Nanobody design against a Nocardia recombinase

The target is a Nocardia protein with a resolvase/invertase-type recombinase catalytic domain, and the sequence used may be just one domain of it.

Target sequence: MTLKPIAVGYLRRDIAGVAQPWNETQIRSLARRLGYNLAKTVVFGASTAHPVPELIEAARRAKADAVIVPSVTHFDGNAVPGELTRVVDVVTVSPEETYARWSLNPTRWSDHTPDPT

Starting nanobody: QVQLVESGGGLVQTGGSLRLSCAASGRTSSIYAMGWFRQAPGKEREFVSSIIMSDGMRFYANSVKGRFTISRDNAKNTVYLQMNSLKAEDTAVYYCAAPSLPHYRAYLIELFDYWGQGTQVTVSS

Here is the predicted structure of the unmutated complex.
Amino acid sequence: MTLKPIAVGYLRRDIAGVAQPWNETQIRSLARRLGYNLAKTVVFGASTAHPVPELIEAARRAKADAVIVPSVTHFDGNAVPGELTRVVDVVTVSPEETYARWSLNPTRWSDHTPDPT
Amino acid sequence: QVQLVESGGGLVQTGGSLRLSCAASGRTSSIYAMGWFRQAPGKEREFVSSIIMSDGMRFYANSVKGRFTISRDNAKNTVYLQMNSLKAEDTAVYYCAAPSLPHYRAYLIELFDYWGQGTQVTVSS
Repeated sequence: MTLKPIAVGYLRRDIAGVAQPWNETQIRSLARRLGYNLAKTVVFGASTAHPVPELIEAARRAKADAVIVPSVTHFDGNAVPGELTRVVDVVTVSPEETYARWSLNPTRWSDHTPDPT
Repeated sequence: QVQLVESGGGLVQTGGSLRLSCAASGRTSSIYAMGWFRQAPGKEREFVSSIIMSDGMRFYANSVKGRFTISRDNAKNTVYLQMNSLKAEDTAVYYCAAPSLPHYRAYLIELFDYWGQGTQVTVSS
């Protein structure tokens, strides 16, 4: 039984290039410092058709609370995808920041009132 | 036990900047994190940014990343929110808040028990 939140690493090998082993080390090191149990690191290449949906599925299977990436350059558009932060925190190594996951449903109406919007 | 007082709100044009401050007093040695939430008329109170006081790890809502920067001054038990490139959708009452207990998700609204009175930020075209 683990008390630590689970993280999944993520990187694009075509973005990391020769730095990939260093990026993987940085992800492991940051996970350890922040108190995550790093389940695995997902590595996709340029030919992966739908990297964000596949990453979301990998995070779901691992029951991850966070995805850890070297930087936002590993996402198309150099930005954290909104659909990813709907389900996990996204932690960047450089700079060291966390993009907080967000709530889709207000809790104060969950029992009796339909979503007013 | 902990009192939070915001300052720095006001009226600013789109593209402008404001700097909010939040000073904590009382039992400040127990403050794990401090942060900012905001609430626009007719909307839910939402997370903006927070910072862990001991190590400086910063948290941002995706909607403000790149535009807002949180910082801390531990000697003064104060946090600052620098808001740049302001947009009309940033108009809200901004609340300083602190959780009562440590948590690795230092942005979950239900964990924040200490709240300031709020400061109005209005972004006009």

The site takes in the target's strand residues Asp89, Val91 and Glu97 to Tyr99, Leu34 on a helix, and loop residues including Pro5, Tyr36, Asp65, Glu96, Ala100 and Arg101. Nanobody residues are numbered sequentially, not by an antibody scheme.

None of these binders has been made or tested; structures and binding effects alike are computed. Every edit is in the binder, and each mutant is compared with the parent sequence, the best design up to that point.

Problem. Arg58 in CDR2 forms a backbone-to-backbone hydrogen bond with the target's Thr98. Tyr107 in CDR3 hydrogen-bonds to the target's Asp89 and Arg101 and rests against Ala100. Would R58N with Y107W be a step backward?

Solution. Yes, predicted binding worsens, and the parent stays. The mutant cannot be placed reliably on the target, so its contacts are unknown. Tryptophan is bulkier and lacks tyrosine's hydroxyl, but either edit could be responsible.

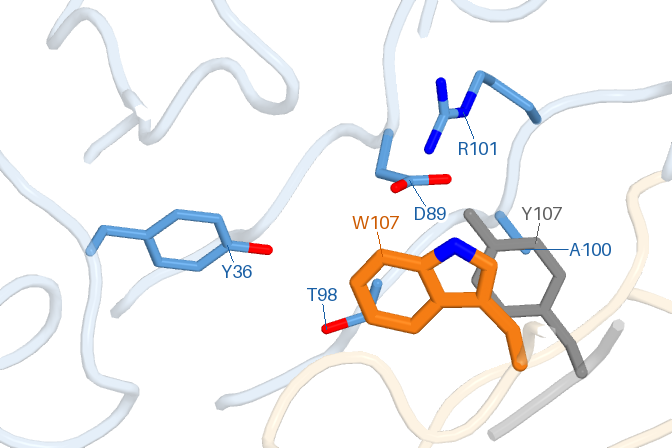
Y107W near the target's Asp89, Ala100 and Arg101, with the old side chain gray, the new one orange and target residues blue. The close-ups each come from a single predicted structure, whose polar contacts are dashed; the text goes by what most predictions agree on, which may be fewer bonds.

Problem. Y107F alone keeps the ring but removes the hydroxyl from the tyrosine that bonds to the target's Asp89 and Arg101. How should it rank against the parent sequence?

Solution. Below it in predicted binding, with no dependable placement. Since only the hydroxyl is gone, its hydrogen bonding probably matters.

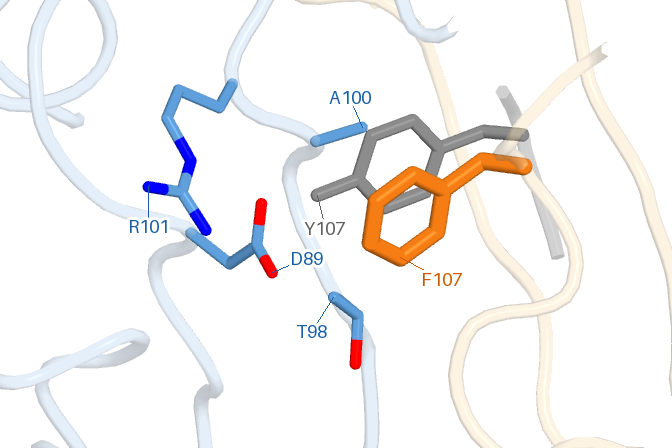
Y107F beside the target's Asp89, Ala100 and Arg101.

Problem. In CDR3, Tyr104 lies against the target's Pro5, Tyr36 and Asp65, hydrogen-bonding to the aspartate. Arg105 touches the target's Arg101 despite their like charges. Does binding get worse or better with Y104R and R105K?

Solution. Worse, by prediction, and the binding mode is uncertain. Arginine may be a poor substitute for a ring against proline and tyrosine, though the lysine could also be at fault.

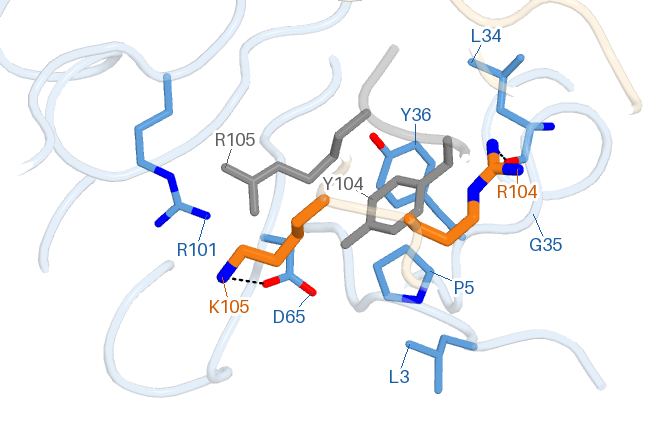
Y104R and R105K with the target's Pro5, Tyr36, Asp65 and Arg101.

Problem. Met57 in CDR2 touches the target's Leu34 and Glu97. Does M57K leave affinity intact?

Solution. No, predicted affinity drops, and no convincing complex emerges. A positive charge looks attractive near glutamate, but lysine's charged tip may be costly to bury beside leucine.

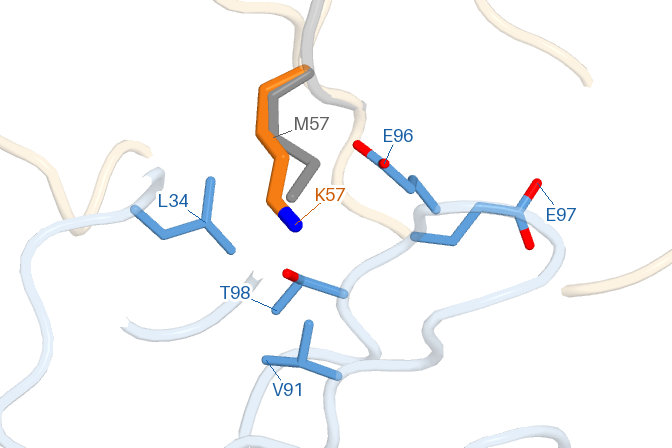
M57K, overlaid on the parent's pose, near the target's Leu34, Glu96 and Glu97.

Problem. Asp55 in CDR2 has no consistent contact with the target. Is binding diminished in the D55Y mutant?

Solution. No, it is predicted to be enhanced, and this mutant becomes the parent sequence. Tyr55 reaches the target's Leu34, while the binder's Asn62 loses a hydrogen bond to the backbone of the target's Val80. The gain could come from the new nonpolar contact or simply from removing the aspartate's charge.

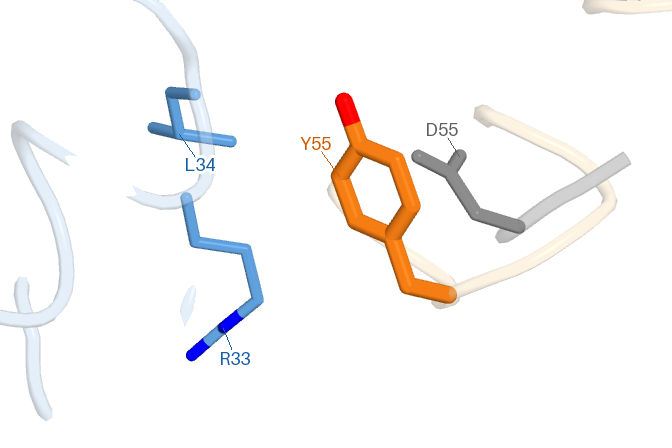
D55Y beside the target's Arg33 and Leu34.

Problem. Tyr55 and Met57 both touch the target's Leu34, and Met57 now also lies along its Glu96, Glu97 and Thr98. Consider Y55K with M57I. Does the pair raise, lower or preserve binding?

Solution. It lowers predicted binding sharply, leaving no trustworthy pose. Added charge at 55 or a branched side chain at 57 might fit badly; the effects cannot be separated.

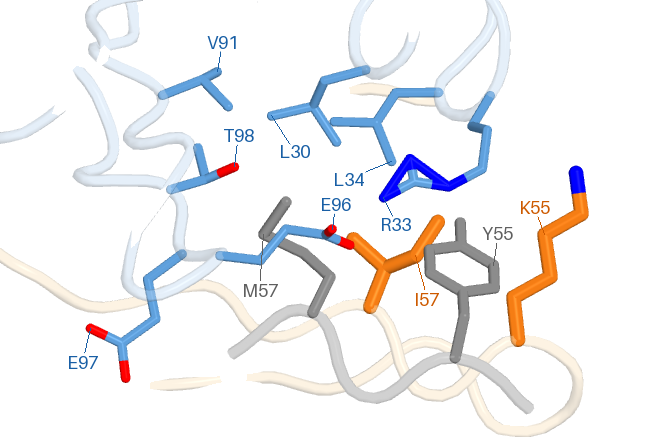
Y55K and M57I near the target's Leu34 and Glu96 to Thr98.

Problem. Y104A trims to a methyl group the side chain that meets the target's Pro5, Tyr36 and Asp65. Would that be a step backward?

Solution. Yes, a large one in predicted binding, and the mutant has no clear placement. Alanine can neither cover this patch nor bond to the aspartate, which suggests that the tyrosine is an anchor.

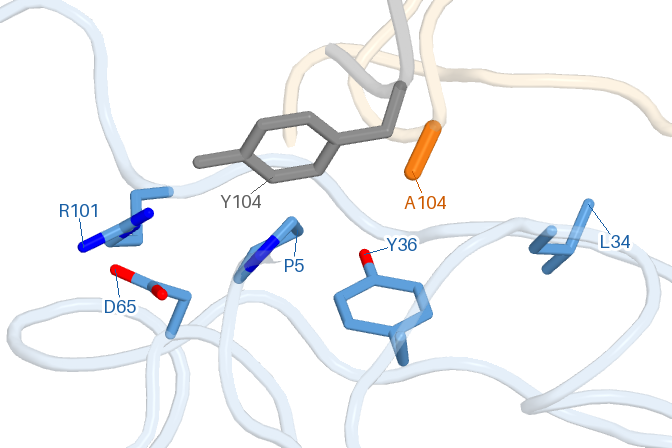
Y104A with the target's Pro5, Tyr36 and Asp65.

Problem. R105Q puts a neutral, polar side chain where the binder's arginine meets the target's Arg101. How should it rank against the parent sequence?

Solution. Below it in modelled binding, with an unresolved pose. Relieving charge repulsion might seem helpful, but the flat guanidinium groups of arginines can stack, and such a contact may outweigh the repulsion.

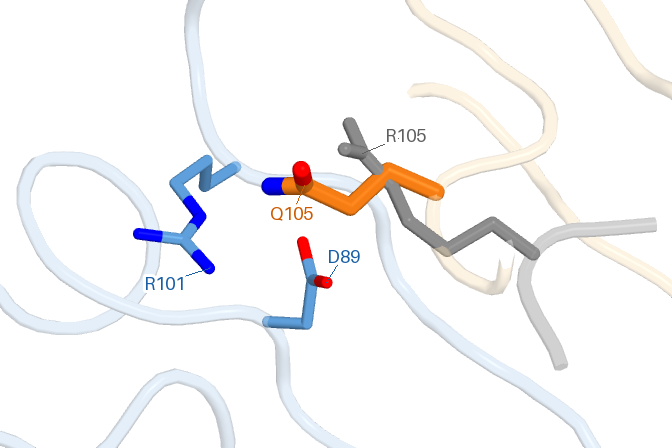
R105Q near the target's Asp89 and Arg101.

Problem. Arg58 bonds to the target's Thr98 through its backbone. Does binding get worse or better with R58T?

Solution. Much worse, the prediction says, and the complex is poorly defined. Threonine has the same backbone groups, so the known contact does not explain this.

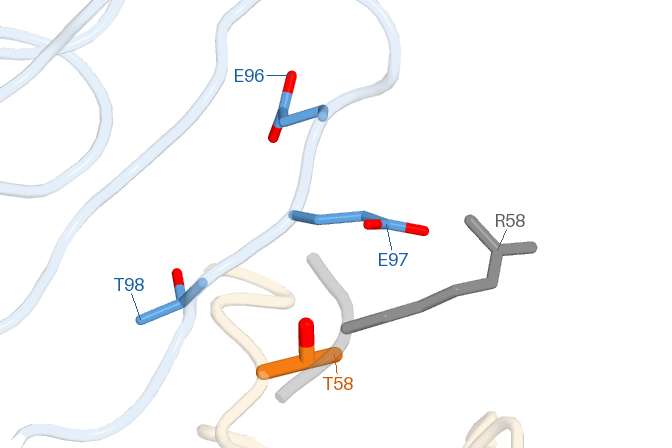
R58T beside the target's Glu96, Glu97 and Thr98.

Problem. R105Y offers the target's Arg101 an aromatic ring in place of the binder's arginine. Does it leave affinity intact?

Solution. No, computed affinity falls steeply, with no reliable pose. Rings often pair well with arginine, but this one may have the wrong shape or reach.

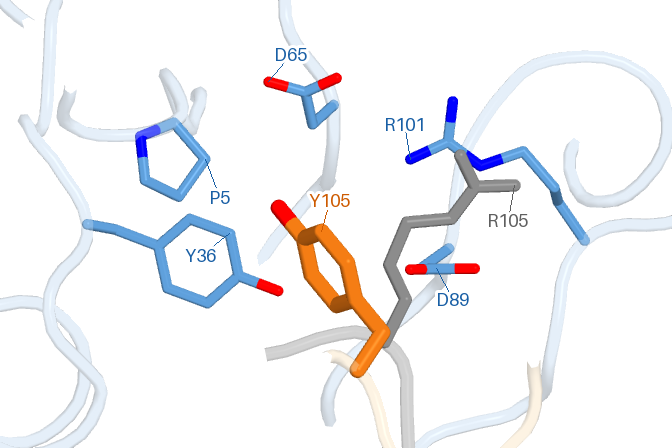
R105Y, overlaid on the parent's pose, near the target's Asp89 and Arg101.

Problem. R58S puts a small, unbranched residue at the backbone link to the target's Thr98. Is binding diminished?

Solution. Yes, greatly, in the prediction, and the placement is again doubtful. Threonine's branching therefore seems not to be the whole problem. Arginine's charge may help near the target's Glu96 and Glu97, although no salt bridge is seen.

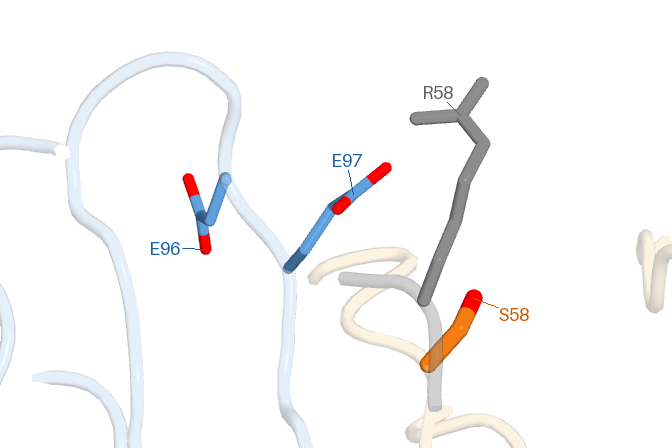
R58S near the target's Glu96 and Glu97.

Problem. Consider R105I, which makes the residue facing the target's Arg101 nonpolar. Does it raise, lower or preserve binding?

Solution. It lowers expected binding substantially and yields no credible complex. With polar, aromatic and aliphatic replacements all losing, arginine's length and flat tip appear to matter.

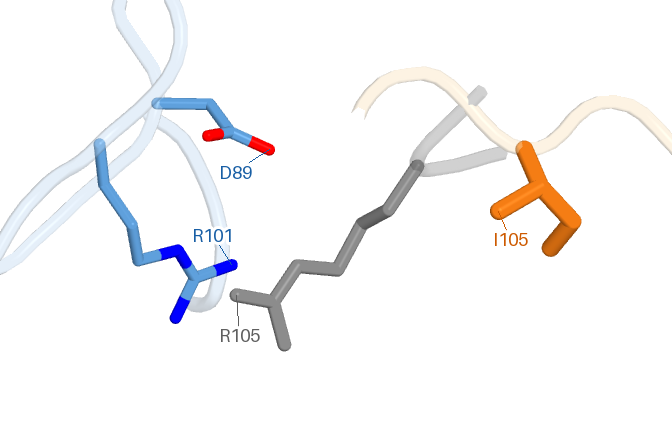
R105I, overlaid on the parent's pose, with the target's Asp89 and Arg101.

Problem. Tyr107 still touches the target's Asp89 and Ala100 and hydrogen-bonds to its Asp89 and Arg101. Would Y107R be a step backward?

Solution. Yes, predicted binding worsens greatly, and the pose is uncertain. Arginine could pair with the aspartate, but it gives up the ring and may repel the target's Arg101.

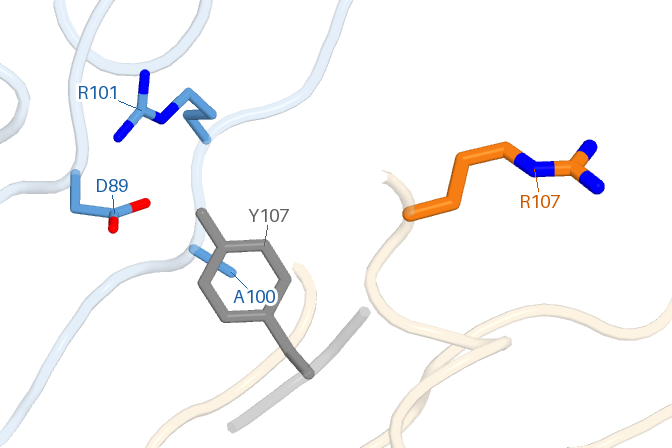
Y107R, overlaid on the parent's pose, near the target's Asp89, Ala100 and Arg101.

Problem. Y107Q replaces that same tyrosine, between the target's Asp89 and Arg101, with a neutral amide. How should it rank against the parent sequence?

Solution. Far below it in predicted binding, without a settled pose. Hydrogen-bonding ability alone seems insufficient; the site probably needs a hydroxyl held in place by a rigid ring.

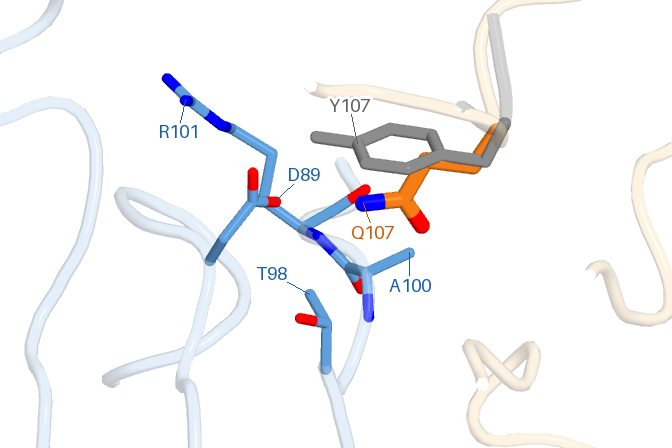
Y107Q beside the target's Asp89, Ala100 and Arg101.

Problem. Tyr55 touches the target's Leu34, while Ser100 in CDR3 has no lasting contact. Does binding get worse or better with Y55S and S100T?

Solution. Better, by prediction, and both edits enter the parent sequence. Neither new residue holds a contact, but the binder repositions. Its Arg58 now touches the target's Glu97, its Met57 leaves the target's Leu34, and its Arg105 leaves the target's Arg101. These contacts do not explain the gain, and neither edit can be credited alone. A ring at 55 is evidently dispensable.

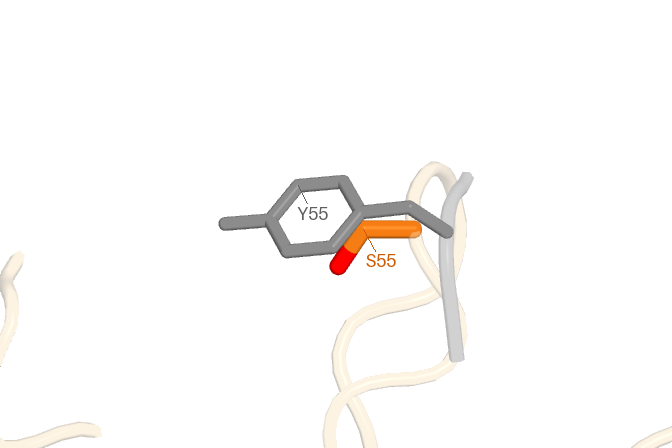
Y55S, with the old binder overlaid on the new pose and no target residue close enough to draw.

Problem. Arg58 now touches the target's Glu97 as well as bonding to its Thr98. Phe112 in CDR3 makes no regular contact. Do R58Y and F112H together leave affinity intact?

Solution. No, predicted affinity drops heavily, and no pose can be trusted. The loss fits the other replacements of Arg58, though F112H may contribute.

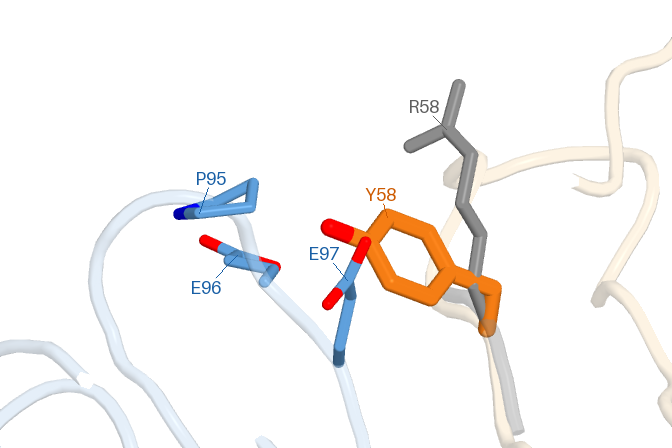
R58Y, overlaid on the parent's pose, near the target's Pro95, Glu96 and Glu97.

Problem. Met57 lies along the target's Glu96, Glu97 and Thr98. Is binding diminished in the M57H mutant?

Solution. No, it is predicted to be greatly enhanced, and the edit is kept. The binder shifts again. His57 hydrogen-bonds to the target's Glu96 and Thr98 and touches its Leu34 and Glu97, while the binder's Arg105 returns to the target's Arg101. Histidine likely suits this mixed surface because its compact ring can lie against leucine and form hydrogen bonds without needing lysine's full charge.

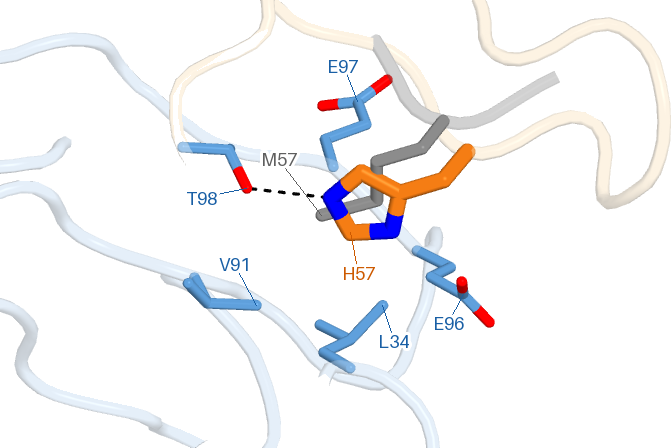
M57H among the target's Leu34, Glu96, Glu97 and Thr98.

This last mutant is the best overall, carrying D55S, M57H and S100T relative to the start. Its predicted binding is far better, and its interface is modelled with confidence.

Final nanobody: QVQLVESGGGLVQTGGSLRLSCAASGRTSSIYAMGWFRQAPGKEREFVSSIIMSSGHRFYANSVKGRFTISRDNAKNTVYLQMNSLKAEDTAVYYCAAPTLPHYRAYLIELFDYWGQGTQVTVSS

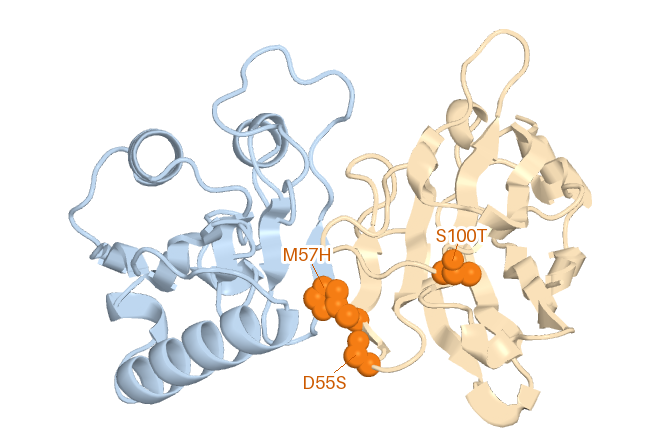
The final complex, with the target pale blue, the binder pale orange and side chains that differ from the start as orange spheres.

The predictions favor a binder that runs along the target's Glu96 to Ala100, with Arg58 and Tyr60 pairing backbone to backbone and Phe47, Phe59 and Lys65 adding contact. They favor histidine at binder position 57, where nonpolar and acidic surfaces meet, and arginine at both 58 and 105. In CDR3 they favor Tyr104 over the target's Pro5, Tyr36 and Asp65, and Tyr107 with its hydroxyl bonded to the target's Asp89. Neutral residues serve at 55 in the better designs. The predictions argue against lysine at 57, shrinking 104, losing the ring or hydroxyl at 107, and replacing either arginine just because it bonds through its backbone or faces a like charge.